Engineer: The target is a MarR family transcriptional regulator from Aliidongia: MSSFDLQRYLPYLLNRAAIRITEAFQRELRKDDLTVVMWRVLAVLWHDRAMRLGALAEATTIEVSTLSRLVTSMQMRGLVSRTRCAEDARAVEVDLTDEGRAIAARIVPLALDYEATAIAGMSSEDGDALRRLLVRLYDNLSGLPEPPDSAEQV

The starting minibinder has 91 residues: MNIDYSNITVEEMIEIMDKYKNGSPEGKKQEKKLLKAVKSLVVEEGPYEDFEEAPDEDMYLLINSLVKKSKDPKYKKAKTVKELVKLQLSQ

Structure prediction before any mutation:
């Protein structure tokens, strides 16, 4: 008899939670003509500032060629810019423009409100544990081989 | 109306997007051609050859942004979408 319990299967739980958490927030993002993926880029750049495309791909968990096209789209919208690296003029970094920074600053409080709703009723200890355990889960899987090119975001 | 998508004007872009948002079958066909034309302009104006594979949703959102920017005094001198794209890339 199989012991596979879908209702306890972590990938199933994580995917359902991620969809639910982002659903109403995605509707708010569309008011600024943003997708969740574009928001992920804005959020990383808001937090870490300018970074090279490869580092941004890793931080956002977006495949680098997909990210390059997305960055071009966001650059054309005036949300990000490509600039030469101060330490290496041959290297190019992606950063928020003033317009992108202003949009991110307006959206960050909304993102925090939706997060607060998602963890409503959790103690601060449970919320901290949840964050820590999710980071550990992610780190445990970072040494696995990359999936084939057809891999999709969940 | 016969639209030259290789030299599409800002006014024509706005009309297409209005028709598309109103659900017009003509607007849907024109919007697809507009997407391709804008992709081509972005690729032509810079080293963005990979941008031709950008998904339609990203292109729709880009074109919405260009429509909004066309009404900004900073961009009002652009009469064609090509000029508008060039101004944006010069930022």
């Amino acid at each position: 008899m199989s012991s596979f319990d879908l209702q306890r299967y972590l990938p199933y739980l994580l995917n359902r939670a991620a969809i639910r958490i982002t659903e109403a927030f995605q509707r708010e993002l569309r008011k600024d003509d943003l997708t969740v993926v574009m928001w992920r880029v804005l959020a990383v750049l808001w937090h870490d500032r300018a970074m090279r495309l490869g580092a941004l791909a890793e931080a956002t968990t977006i495949e680098v060629s997909t990210l390059s096209r997305l960055v071009t789209s966001m650059q054309m919208r005036g949300l990000v810019s490509r600039t030469r690296c101060a330490e290496d003029a041959r290297a190019v970094e992606v950063d928020l423009t003033d317009e992108g920074r202003a949009i991110a600053a307006r959206i960050v409080p909304l993102a925090l409100d939706y997060e607060a709703t998602a963890i409503a009723g959790m103690s601060s200890e449970d919320g901290d544990a949840l964050r820590r355990l999710l980071v550990r889960l992610y780190d445990n899987l970072s040494g696995l081989p990359e999936p084939p090119d057809s891999a999709e975001q969940v | 109306m016969n639209i030259d998508y290789s030299n599409i004007t800002v006014e024509e872009m706005i009309e297409i997007m209005d028709k598309y948002k109103n659900g017009s079958p003509e607007g849907k066909k024109q919007e697809k051609k507009l997407l391709k034309a804008v992709k081509s302009l972005v690729v032509e104006e810079g080293p963005y050859e990979d941008f031709e594979e950008a998904p339609d949703e990203d292109m729709y959102l880009l074109i919405n942004s260009l429509v909004k920017k066309s009404k900004d005094p900073k961009y009002k001198k652009a009469k064609t979408v090509k000029e508008l794209v060039k101004l944006q890339l010069s930022q």

Where does it sit?

Analyst: On a mostly helical patch. Binder V42, L62, V85, Q88 and L89 gather around target M76, while binder L61 rests against target D33 and M38. A binder loop including Y48 and F51 covers target R69 and T72, and binder E57, K68 and K69 form salt bridges with target R30, D33 and E99, respectively. Every structure, gain and loss described here is a computational estimate, not a measurement.

Engineer: With that as the parent sequence, what do binder mutations L62->F in helix 3 and L89->Q in helix 4 do?

Analyst: They are predicted to weaken binding. F62 keeps leucine's contacts with target M76 and R77, but Q89 only grazes M76, and the binder loop loses packing against target R69. New backbone hydrogen bonds elsewhere apparently do not compensate.

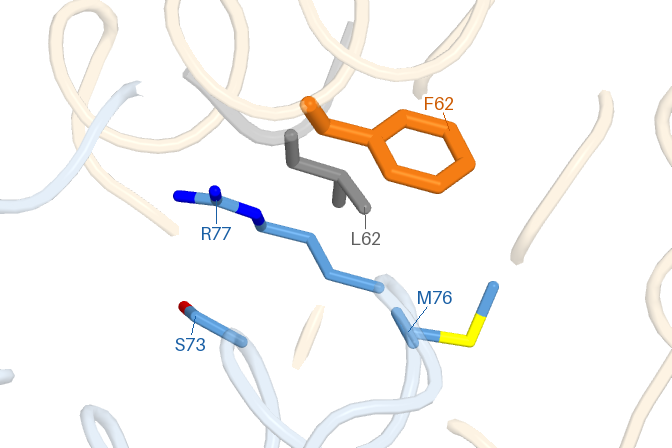
L62->F near target M76 and R77, with the old side chain gray, the new one orange and target residues blue. In every panel, a dashed line is a polar contact in that particular model; the discussion ignores those that don't recur across predictions.

Engineer: What about E53->K in the loop, with L89->E?

Analyst: This candidate is expected to reduce affinity sharply. E53 lies against target R69 and L89 against target M76 in the parent, but the candidate has no reliable placement. A charge beside hydrophobic methionine may be costly.

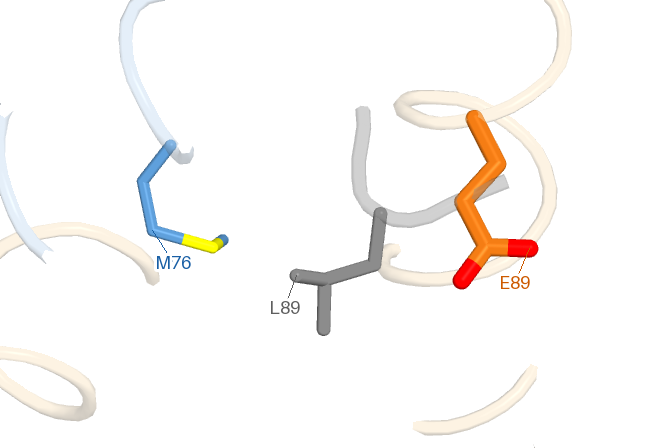
L89->E beside target M76.

Engineer: And L89->E with L61->D in helix 3?

Analyst: The pair is predicted to impair binding. The binder sits differently: position 61 leaves target D33 and M38 for a salt bridge with target R52, and E89 has no lasting contact. Repulsion from D33 could explain the move.

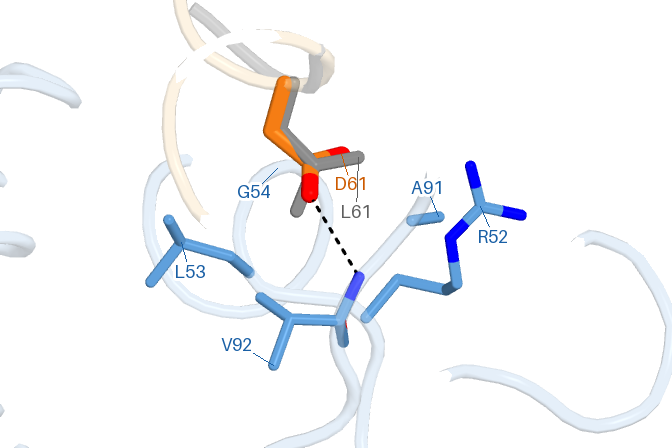
L61->D near target R52, L53 and V92, with the old binder laid onto the new pose.

Engineer: How do Y48->H in the loop and Q88->R in helix 4 fare?

Analyst: They are predicted to destabilize the complex greatly. Both original residues hydrogen-bond to target Q75, and no convincing pose remains without them. Histidine may lack tyrosine's reach, and arginine may be unwelcome near target R77.

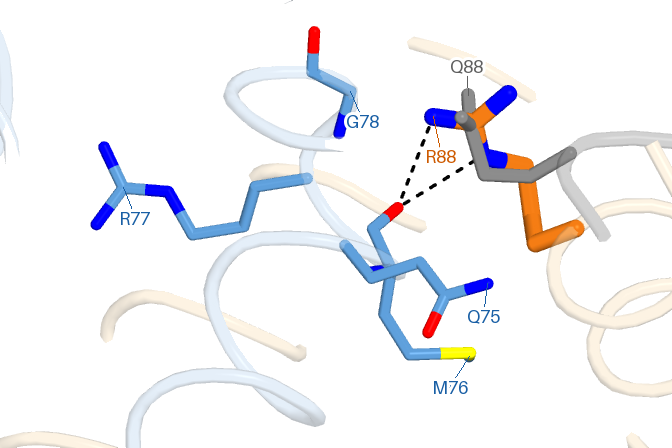
Q88->R near target Q75, M76 and R77.

Engineer: Suppose helix 3 takes E57->D and L61->I.

Analyst: That candidate is far inferior by the score, and its placement is uncertain. Shorter aspartate may miss the salt bridge to target R30, while isoleucine's branching may fit target M38 poorly.

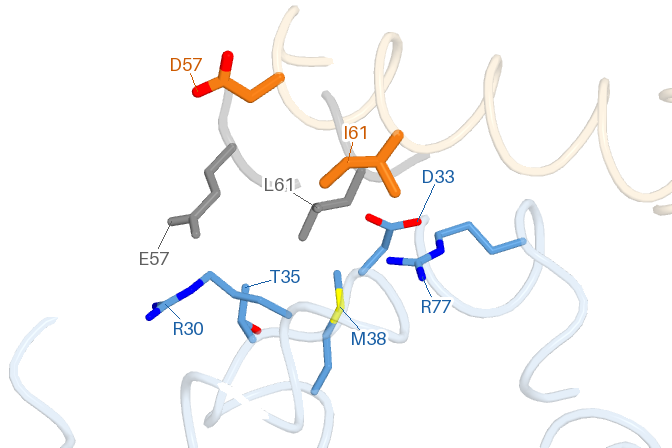
L61->I and E57->D near target R30, D33 and M38.

Engineer: What happens with L61->K and L89->F?

Analyst: They are predicted to weaken binding severely, leaving no dependable pose. The leucines touch target M38 and M76, respectively, and a charged chain or a bulky ring could upset that packing.

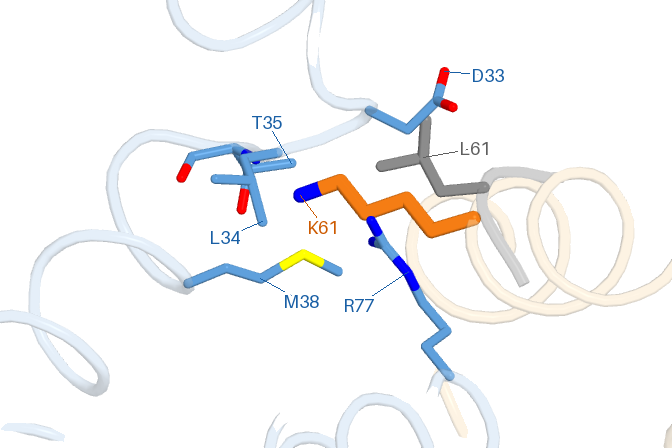
L61->K near target D33 and M38, with the variant laid onto the parent's pose.

Engineer: And E53->K together with L61->D?

Analyst: Affinity is expected to be much reduced. No clear arrangement emerges, so the new contacts are unknown. Trading leucine's packing for an acid beside target D33 is a plausible cause.

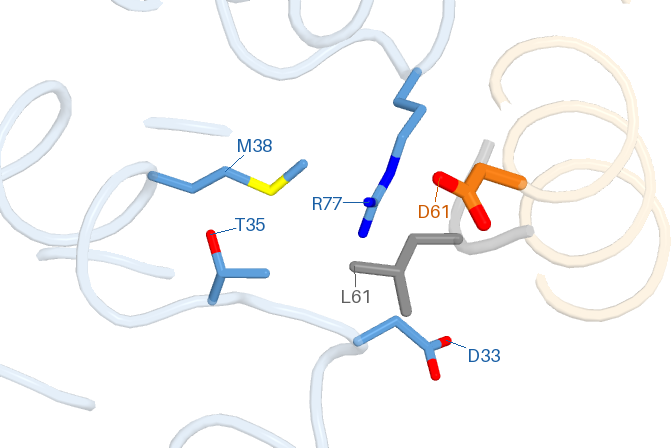
L61->D near target D33 and M38.

Engineer: What of E57->T with L61->I?

Analyst: These mutations are predicted to impair binding heavily, with the pose unresolved. Threonine cannot form the salt bridge to target R30, but the altered shape against target M38 could equally be responsible.

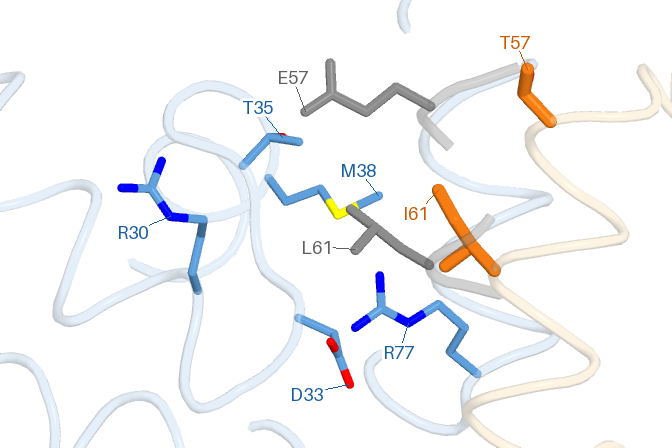
L61->I and E57->T near target R30, T35 and M38.

Engineer: How about Q30->L in helix 2, with E57->Q?

Analyst: The pair is predicted to strengthen binding and joins the parent sequence. The contacts do not explain why: binder position 30 has no steady target contact before or after, and Q57 gives up the salt bridge to target R30, only brushing target T35. That bridge seems dispensable, which casts suspicion on L61->I in the earlier pairs.

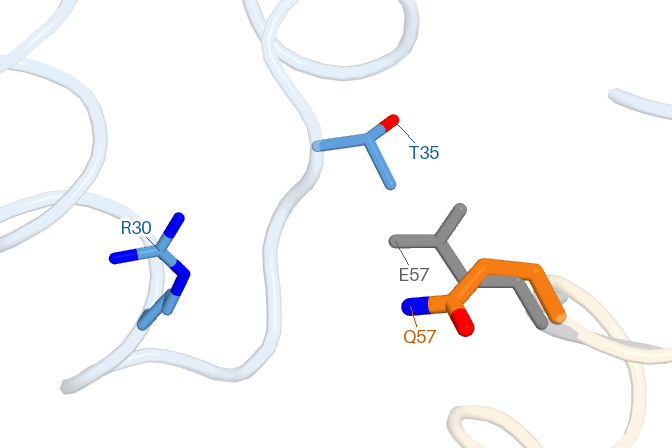
E57->Q near target R30 and T35.

Engineer: On that parent, what do E53->R and A54->V do in the loop?

Analyst: They are expected to enhance affinity, and both are carried forward. A54 only skims target R69, whereas V54 packs against target T72. The pose shifts: binder Y48 gains packing with target Q75 and M76, the backbone of binder E49 hydrogen-bonds to T72, and binder F51 leaves T72. R53 still lies against R69 despite their like charges. Better loop packing may outweigh that repulsion, though neither mutation can be credited alone.

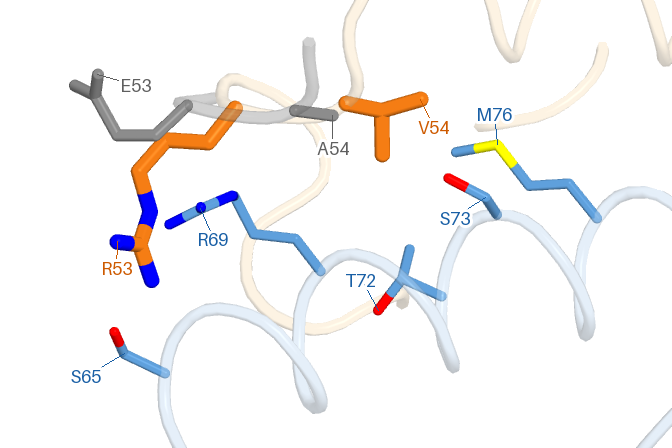
A54->V and E53->R near target R69 and T72.

Engineer: What follows from V43->S in helix 2 and R53->F?

Analyst: The complex is predicted to be strongly destabilized, with no trustworthy pose. V43 hardly reaches target M76, so it may instead support the binder's fold. Phenylalanine may also fit target R69 less well than a flexible chain does.

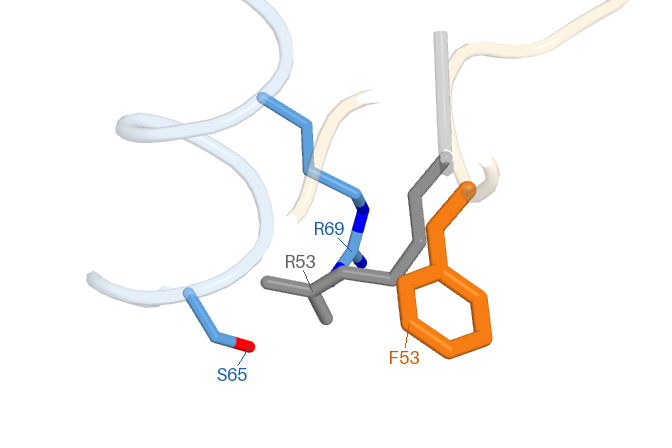
R53->F near target S65 and R69.

Engineer: And E49->D in the loop, with K69->I in helix 3?

Analyst: By the score, this candidate is far inferior, and it cannot be placed reliably. Isoleucine cannot keep lysine's salt bridge to target E99, and aspartate may fall short of target R82, which E49 touches.

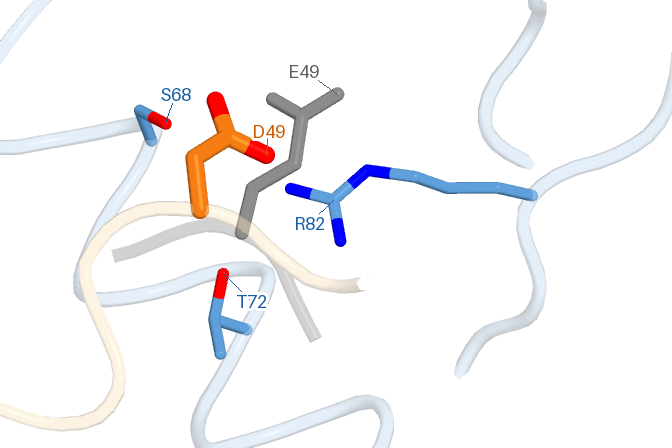
E49->D near target T72 and R82.

Engineer: What about V42->S in helix 2, with L61->A?

Analyst: They are expected to reduce affinity greatly. V42 covers target M76 and L61 covers target M38. Smaller side chains probably strip hydrophobic contact from both patches, although there is no firm pose to confirm it.

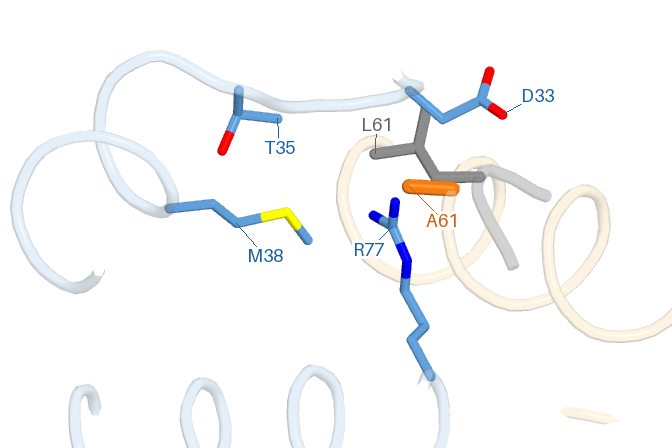
L61->A near target D33 and M38.

Engineer: And if L61->A comes with R53->D?

Analyst: Binding is predicted to be much weaker, again without a settled pose. Aspartate could in principle attract target R69, but any such benefit may be swamped by lost packing at target M38.

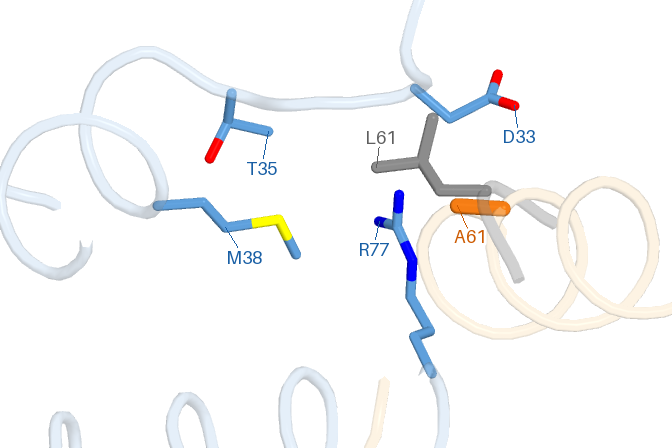
L61->A beside target D33, T35 and M38.

Engineer: How do E49->I and L89->Y compare with the parent sequence?

Analyst: They are predicted to impair binding severely. I49 packs against target T72 and M76, replacing E49's backbone hydrogen bond to T72 and contact with target R82. Y89 hydrogen-bonds to the backbone of M76, a residue that L89 by now only grazes. However, binder V42 loses M76, and binder Y48 loses its packing on target T72 and Q75. The new contacts may displace more valuable ones.

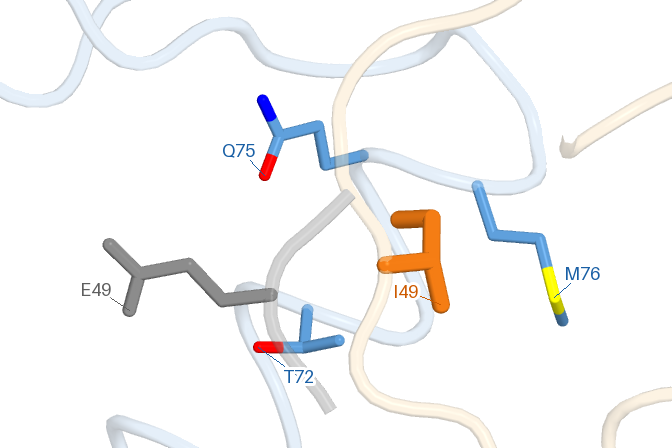
E49->I near target T72 and M76, with the old binder laid onto the new pose.

Engineer: What do L61->I and L62->F do together?

Analyst: They are predicted to destabilize the complex greatly, and no credible pose results. The leucines span target D33, M38, M76 and R77, where shape appears to matter as well as hydrophobicity.

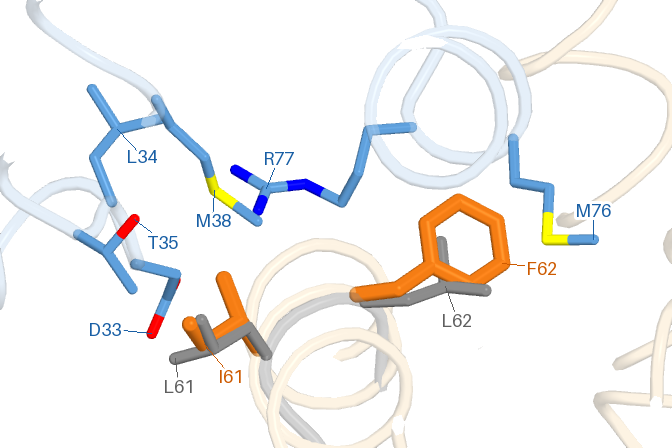
L61->I and L62->F near target M38, M76 and R77, with the variant laid onto the parent's pose.

Engineer: Which design is best overall?

Analyst: The one carrying Q30->L, E53->R, A54->V and E57->Q. It is far superior to the start by the score, with a confidently predicted interface: MNIDYSNITVEEMIEIMDKYKNGSPEGKKLEKKLLKAVKSLVVEEGPYEDFERVPDQDMYLLINSLVKKSKDPKYKKAKTVKELVKLQLSQ

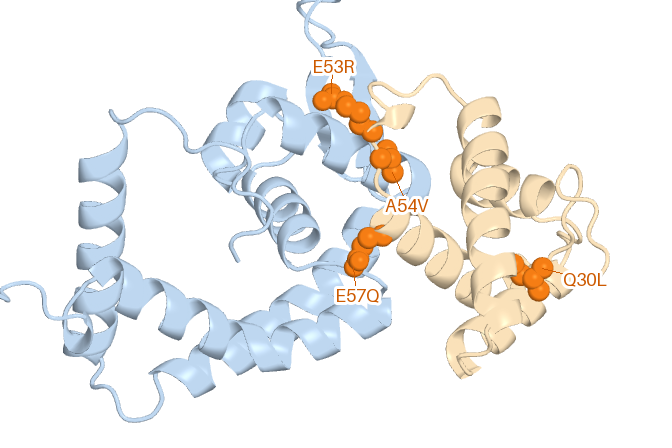
The whole final complex, with the target pale blue, the binder pale orange and side chains that differ from the start as orange spheres.

Engineer: So what does this target want from a binder?

Analyst: The predictions favor aliphatic side chains on the target's methionines: binder L61 on M38, and binder V42 and L62 on M76. In the loop, they favor aromatic Y48 and compact V54 against target T72, with E49 reaching target R82 and R53 alongside target R69. Polar contacts surround these: binder K68 and K69 pair with target D33 and E99, while binder D58, S65 and Q88 hydrogen-bond to target S73, R77 and the M76 backbone. A salt bridge to target R30 appears unnecessary.

Because the mutations come in pairs, rules for single positions remain inferences. Still, every candidate that replaces binder L61 or L89 is predicted to weaken binding. The predictions argue against those changes, against charged or small polar groups on the methionines, and against added bulk that displaces existing contacts.